# Variants of an antibody Fv against fungal ubiquitin-related modifier 1

The starting design is an antibody Fv modelled against the strands, adjoining loops and C-terminal tail of fungal ubiquitin-related modifier 1. All structures and effects on binding described here are computed, not measured.

Target sequence: MTDSIPIAVEFTGGLELLFSNQRKHQVALPASNPEGTPSTVGYLVKWLCENLIKDPRKEMFVLDDSVRPGILVLINDADWELEGEEKYELQANDEIVFVSTLHGG

Starting design: VH: QVQLQQSGPRLVRPSQTLSLTCAISGDSISNALAEWSWIRQSPSRGLEWLGRTLKGSSWVNDYAVSVKSRITVNPDTSRNQFTLQLNSVTPEDTALYYCARTELILSERALILSYWGQGTLVTVSS VL: QSALTQPASVSGSPGQSITISCTGTSSNIGLFDYVSWYQQHPDKAPKVLLYEVSKRASGVSSRFSGSKSGNTASLTISGLQAEDQADYHCSSWYLDYGKVFGGGTKLTVL

The predicted pose of the binder on its target:
């Protein structure tokens, strides 16, 4: 029996290309990382790269194990910088949005 | 209400550096939901995006390939403004220069380039 | 040379509908739904009309509509009015981290 939490993930600003050109995804994320601690946004990013990505151009999303600096991350409509960034502990039904600033508009 | 006010010289000699400033009112240059860019316009090339700066997890700068070797866009948080430096100009750099703001509209997850400065016509001539 | 192709000029009479095309490639318009349209009157900065192909910016008349098919985006202006006489620019995102514009279309209202 595997514990998981539902997370809503959205990609926009061009990032959706990496994920089947689909903006919104409902993800069943493991509630704990392989080390047994509660899953964080940092773990979600790794999980997305290993399990959901459909395009070999991972460098559009991550650099040096972190989300690229030009990508805005929203946790429930708040800038993740206010919520602890990679260390934010995910809760069921959290909405995580990744917005590339690659000149949409 | 956001406003962008441009300043800088209107005549620059070939081989010199073109420098323009865009002062921001009604928003902060450090606004994580905004991107600050320079765009120029000429009869021969139309509108041409030059580059941008924004405050993400760190300051991010990106530049158009055509000018990447010569351009710098610098944020100035203390004065709430950003600058364009374009080195080694030629007459082909003669254009109407705009600064601009792109905003992320949270409710729509949409990026909109909605605010433009008044424009500065820069002539590169001896 | 612009990466997106627009007709140099288009004309129409008051009350008519006109359409301005913007043709790109599978690496920009064909790949992304990040097409914007801007109106520019003489001696004025551009003003955004549409974003994400068909969404109208705040305060923009419903006479302006947009669509995309394959590598071509279109701006349609219905019920043409004298004040619609302006230059119109399309833009799109480009795969290699950039924004590209069309060459612009001069709309003349007779």

Numbering is sequential along each chain. Binder residues are marked heavy or light, and unmarked residues belong to the target.

In CDR-H3, heavy L104 and heavy L106 rest on the strand residues V99 and L74, while heavy R109 forms salt bridges with E10 and D77. CDR-H2 covers P69, G70 and T101. CDR-L1 meets the stretch from T12 to L17, and CDR-L3 reaches both the G13–G14 loop and the tail. Each step is built on, and compared with, the best design so far, called the incumbent.

Step 1. Relative to the incumbent, light Y34I is predicted to weaken the association greatly. The CDR-L1 tyrosine lies against G13 and E16 and hydrogen-bonds to T12, E16 and the backbone of G13 and G14. The isoleucine variant cannot be placed reliably, so its contacts are unknown. A short aliphatic side chain probably lacks both the reach and the hydroxyl that this polar site needs. The tyrosine stays.

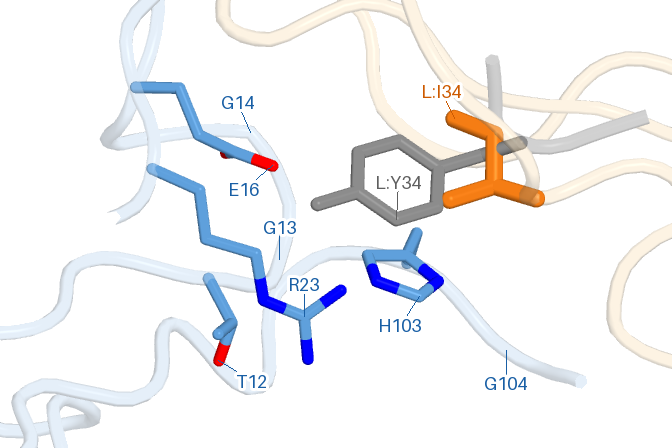
Light Y34I near target T12, G13, G14 and E16, with the old side chain gray, the new one orange and target residues blue. In every panel, a dashed line is a polar contact in that particular model; a bond that most other predictions lack is treated as absent in the text.

Step 2. Light F32Y is probably indistinguishable from the incumbent in modelled binding. Either ring at this CDR-L1 position leans on the helical L17, and the added hydroxyl finds no partner. Elsewhere, light Y34 loses its hydrogen bond to T12 and heavy R52 sits less snugly on T101, at no evident cost. The change is not kept.

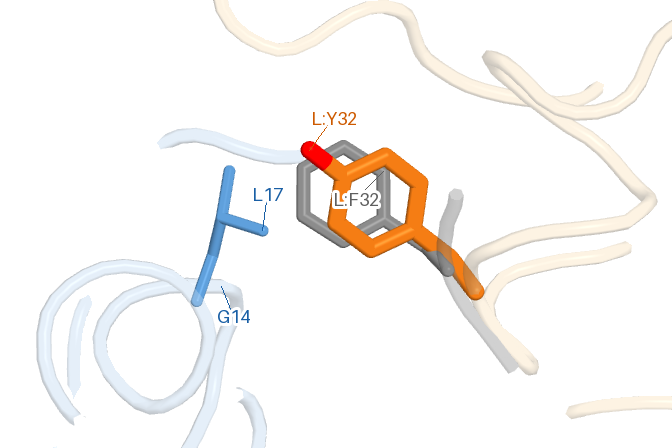
Light F32Y beside target G14 and L17.

Step 3. Heavy L54D yields what is predicted to be a far poorer binder. The CDR-H2 leucine touches T101 at the base of the tail, whereas the aspartate variant has no dependable placement. A plausible cause is the cost of partly burying a charge where a nonpolar side chain sat. The leucine is retained.

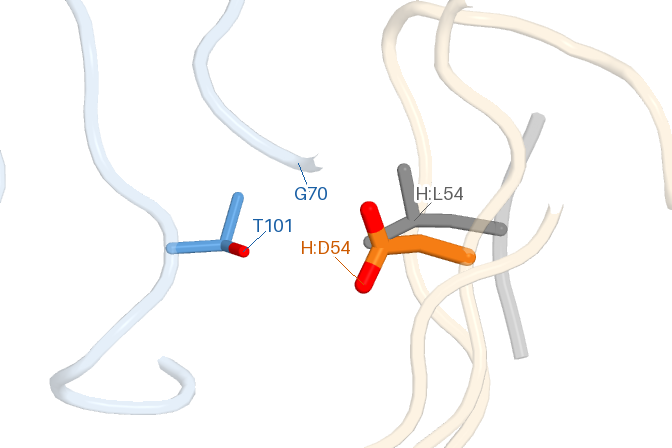
Heavy L54D with target G70 and T101.

Step 4. Taken on its own, light Y97R appears binding-neutral in the prediction. Neither side chain at this CDR-L3 position keeps a lasting contact with the target, which may be why so different a residue is tolerated. Light Y34 picks up a contact with H103, but the incumbent stands.

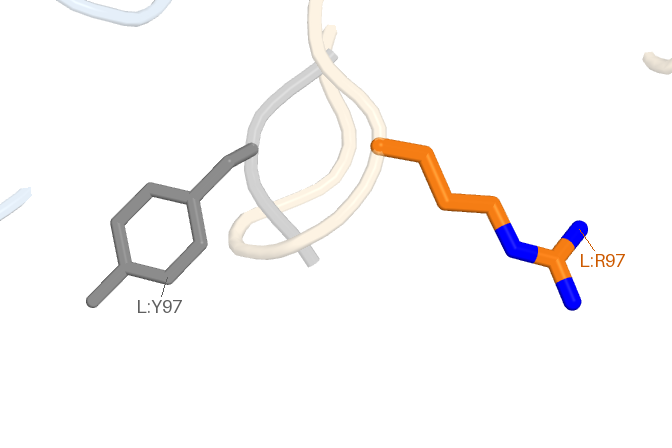
Light Y97R, with the old binder laid onto the new pose and no target residue near enough to draw.

Step 5. With heavy R109N, the modelled hold on the target loosens. The CDR-H3 arginine lies along E10 and V97 and pairs its charge with E10 and D77. Asparagine instead touches T12 and hydrogen-bonds to E16 and the G13 backbone. Light Y34 also loses its bond to T12, and light W93 its contact with G14. The new neutral bonds apparently do not repay the lost salt bridges, and the arginine remains.

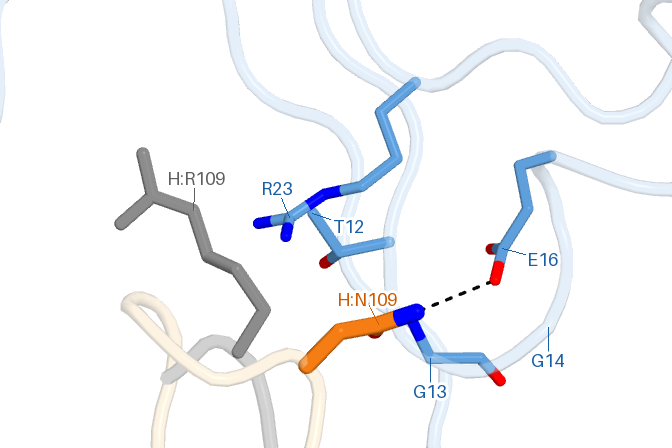
Heavy R109N near target T12, G13, E16 and R23, with the old binder laid onto the new pose.

Step 6. Heavy A32R outperforms the incumbent in computed binding. Alanine at this CDR-H1 position only grazes L72 and D79. Arginine extends to D79 in a loop and E81 in the adjoining helix, forming salt bridges with both. The gain likely comes from placing a long, positive side chain against an acidic patch that alanine could not engage. This variant becomes the incumbent.

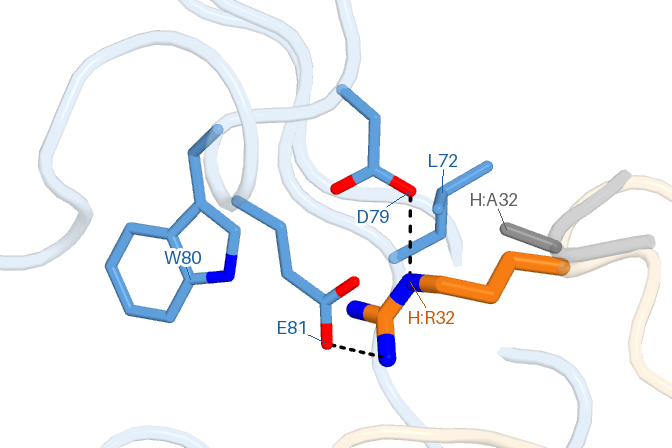
Heavy A32R with target L72, D79, W80 and E81.

Step 7. Relative to the incumbent, heavy G56R + light L31I is not predicted to alter the association. In CDR-H2, glycine only brushes P69, while arginine lies over G70 and L72 and hydrogen-bonds to the G70 backbone. Light I31 meets L17 as the leucine did. Heavy E35 and heavy V60 gain contacts with T101 and G70, but heavy S57 loses its backbone bond to P69 and light L95 leaves M60. The changes may each be neutral or may offset one another, and neither is carried forward.

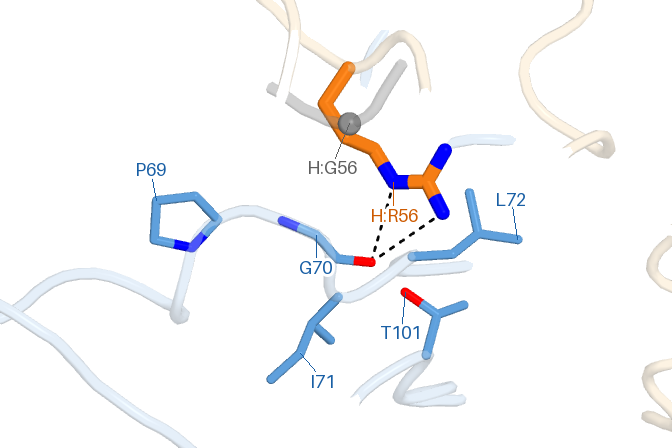
Heavy G56R beside target P69, G70, I71 and L72.

Step 8. Heavy G56Q is predicted to bind more tightly than the incumbent. Where glycine scarcely reached P69, glutamine settles against G70 and hydrogen-bonds to the backbone of G70 and I71. Its amide can both donate and accept, which probably suits exposed backbone at the start of a strand. Heavy L111 gains contact with G104 and light L95 with R57, while heavy R52 and heavy S57 lose bonds to the backbone of T101 and P69. The change joins heavy A32R in the incumbent.

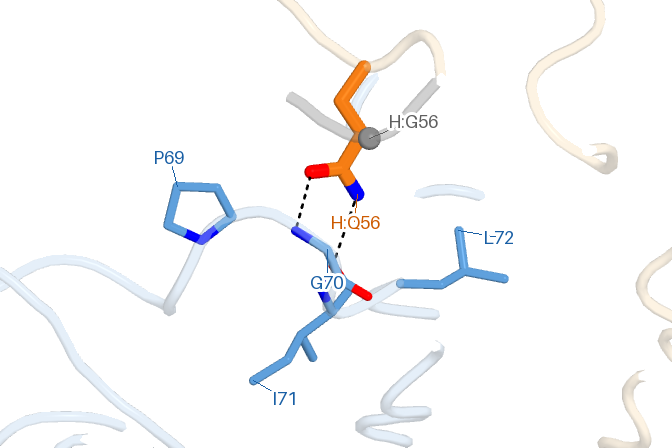
Heavy G56Q beside target P69, G70, I71 and L72.

Step 9. Heavy E35I gives a binder expected to be on par with the incumbent. The CDR-H1 glutamate only skims T101 and G104, whereas isoleucine sits against T101. Heavy W49 gains contacts with L102 and G105, and heavy R52 regains its bond to the T101 backbone. However, light S36 and light K99 lose their hydrogen bonds to the G105 backbone. These exchanges along the tail seem to balance, and the incumbent is unchanged.

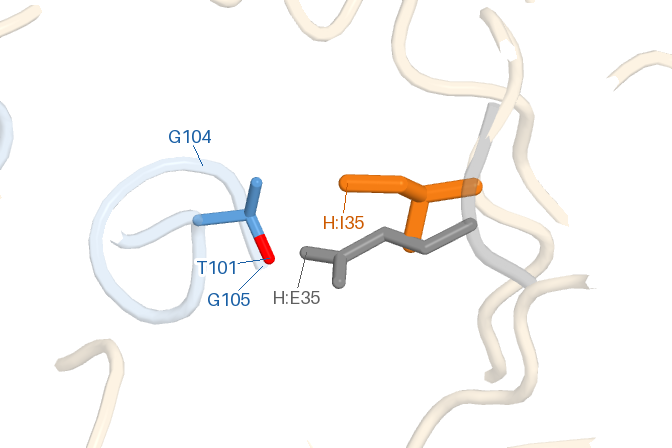
Heavy E35I with target T101, G104 and G105.

Step 10. Taken as a pair, heavy L111R + light Y34L appears to disfavor modelled binding strongly. The CDR-H3 leucine touches T101, H103 and G104, of which arginine keeps only T101. Light L34 contacts G13 and L102 but lacks the tyrosine's hydrogen bonds to the G13 and G14 backbone. The binder shifts, and heavy Q56 loses its bonds to G70 and I71. Removing the tyrosine is a likely contributor, given step 1, although the effects cannot be separated. Both changes are dropped.

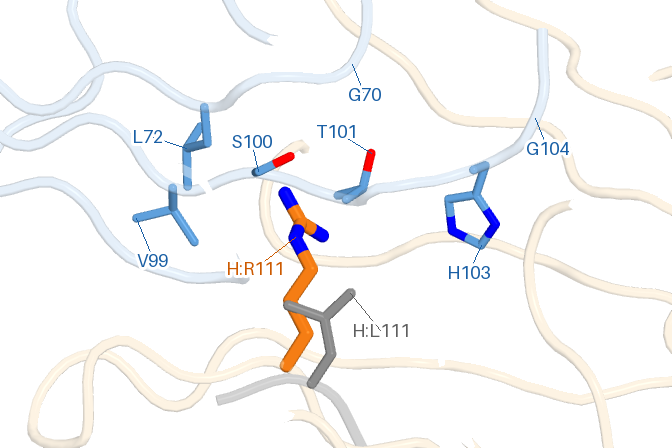
Heavy L111R among target V99, S100, T101, H103 and G104.

Step 11. With heavy E35I + light W93Q, the predicted hold on the target tightens. Isoleucine again turns a marginal contact with T101 into a steady one. In CDR-L3, tryptophan lay against L102 and H103, while glutamine keeps H103 and hydrogen-bonds to the G13 backbone. The binder repositions, bringing heavy W49 onto G104 and heavy R32 against D79 as heavy L111 leaves the tail. Because heavy E35I alone was neutral on the same incumbent, the gain seems to depend on light W93Q, perhaps through its smaller, polar side chain. Whether it also needs the isoleucine is untested. Both changes are carried forward.

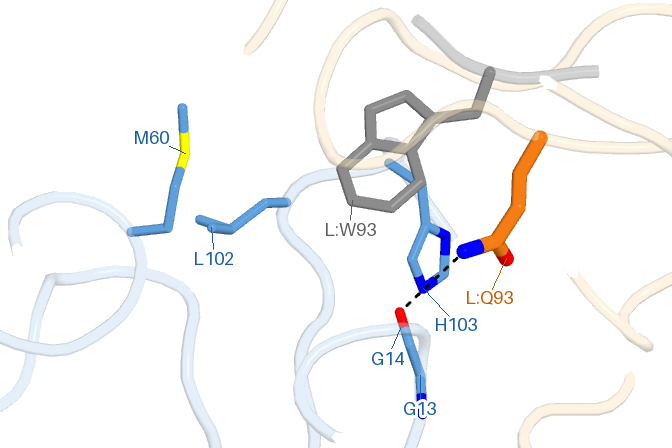
Light W93Q with target G13, G14, M60, L102 and H103.

Step 12. Light G98T underperforms the incumbent in computed binding. The backbone of this CDR-L3 glycine hydrogen-bonds to that of H103. Threonine makes no persistent contact, and the neighboring light K99 also loses its backbone bond to H103. The loop's other contacts rearrange, with light Y97 taking over G14 and M60 from light L95 and light D96. A branched residue may disturb the conformation that lets the loop pair with the tail. The glycine stays.

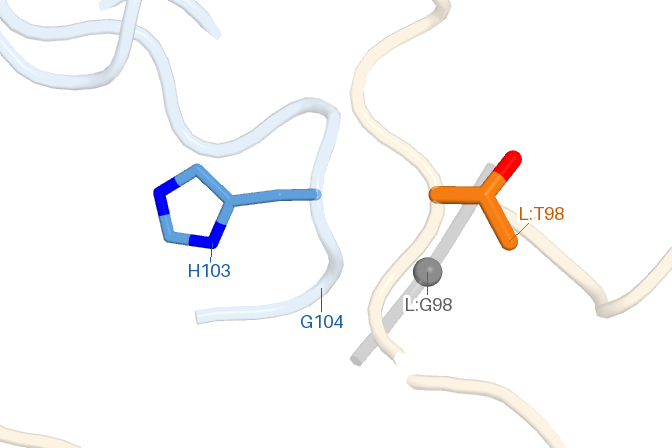
Light G98T beside target H103 and G104.

Step 13. Relative to the incumbent, heavy I35V leaves the predicted association about the same. Valine preserves the contact with T101 and adds G105. Elsewhere, heavy L33 meets D79 and heavy L54 meets G70, while heavy L104 and heavy L106 release L72 and L74. The site appears to accept either branched nonpolar residue, and isoleucine is retained.

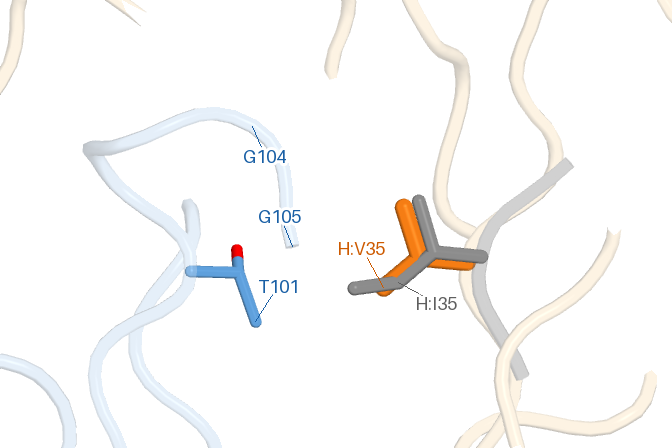
Heavy I35V with target T101, G104 and G105.

Step 14. Heavy Q56M is expected to bind more loosely than the incumbent. Methionine spreads over G70, I71 and L72 but gives up the glutamine's hydrogen bonds to the target backbone. Heavy L54 and heavy L104 also lose L72, and heavy V60 loses P69. Since the side chains are similar in length, the result suggests that polar bonding matters more here than filling space. The change is not kept.

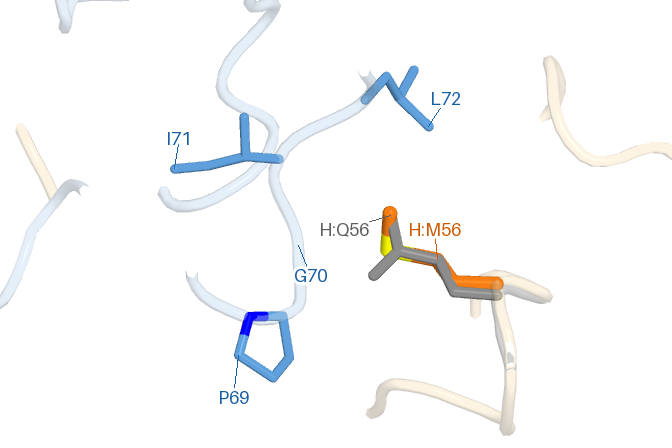
Heavy Q56M beside target P69, G70, I71 and L72.

The highest-ranked design is that of step 11, carrying heavy A32R + heavy E35I + heavy G56Q + light W93Q. It is predicted to bind far better than the starting design, and its interface is modelled with confidence.

Final design: VH: QVQLQQSGPRLVRPSQTLSLTCAISGDSISNRLAIWSWIRQSPSRGLEWLGRTLKQSSWVNDYAVSVKSRITVNPDTSRNQFTLQLNSVTPEDTALYYCARTELILSERALILSYWGQGTLVTVSS VL: QSALTQPASVSGSPGQSITISCTGTSSNIGLFDYVSWYQQHPDKAPKVLLYEVSKRASGVSSRFSGSKSGNTASLTISGLQAEDQADYHCSSQYLDYGKVFGGGTKLTVL

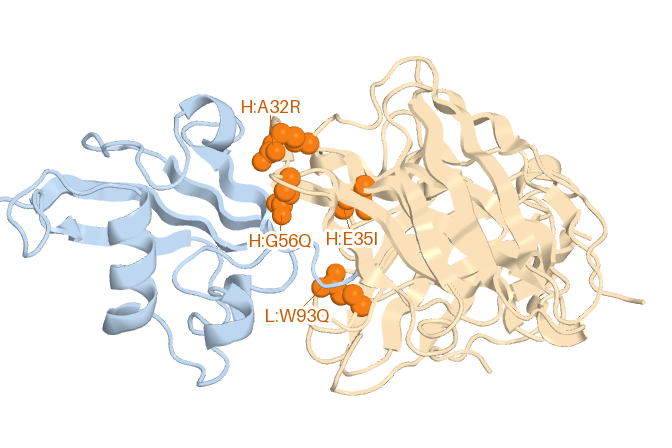
The whole final complex, with the target pale blue, the binder pale orange and side chains that differ from the start as orange spheres.

The predictions favor long, positive side chains at the target's acidic patches, with heavy R32 facing D79 and E81, and heavy R109 facing E10, D77 and E95. They also favor neutral hydrogen-bonding partners for exposed backbone: heavy Q56 at G70 and I71, and light Y34 and light Q93 at G13, the last tested only alongside heavy I35. Leucines at heavy 54, 104, 106 and 111 cover the nonpolar strand surface of L72, L74 and V99, while glycine at light 98 appears to let CDR-L3 pair with the tail. Light 32, light 97 and heavy 35 tolerate the alternatives tried. The predictions argue against an aliphatic residue at light 34, aspartate at heavy 54, a short neutral residue at heavy 109, methionine in place of the amide at heavy 56, and a branched side chain at light 98.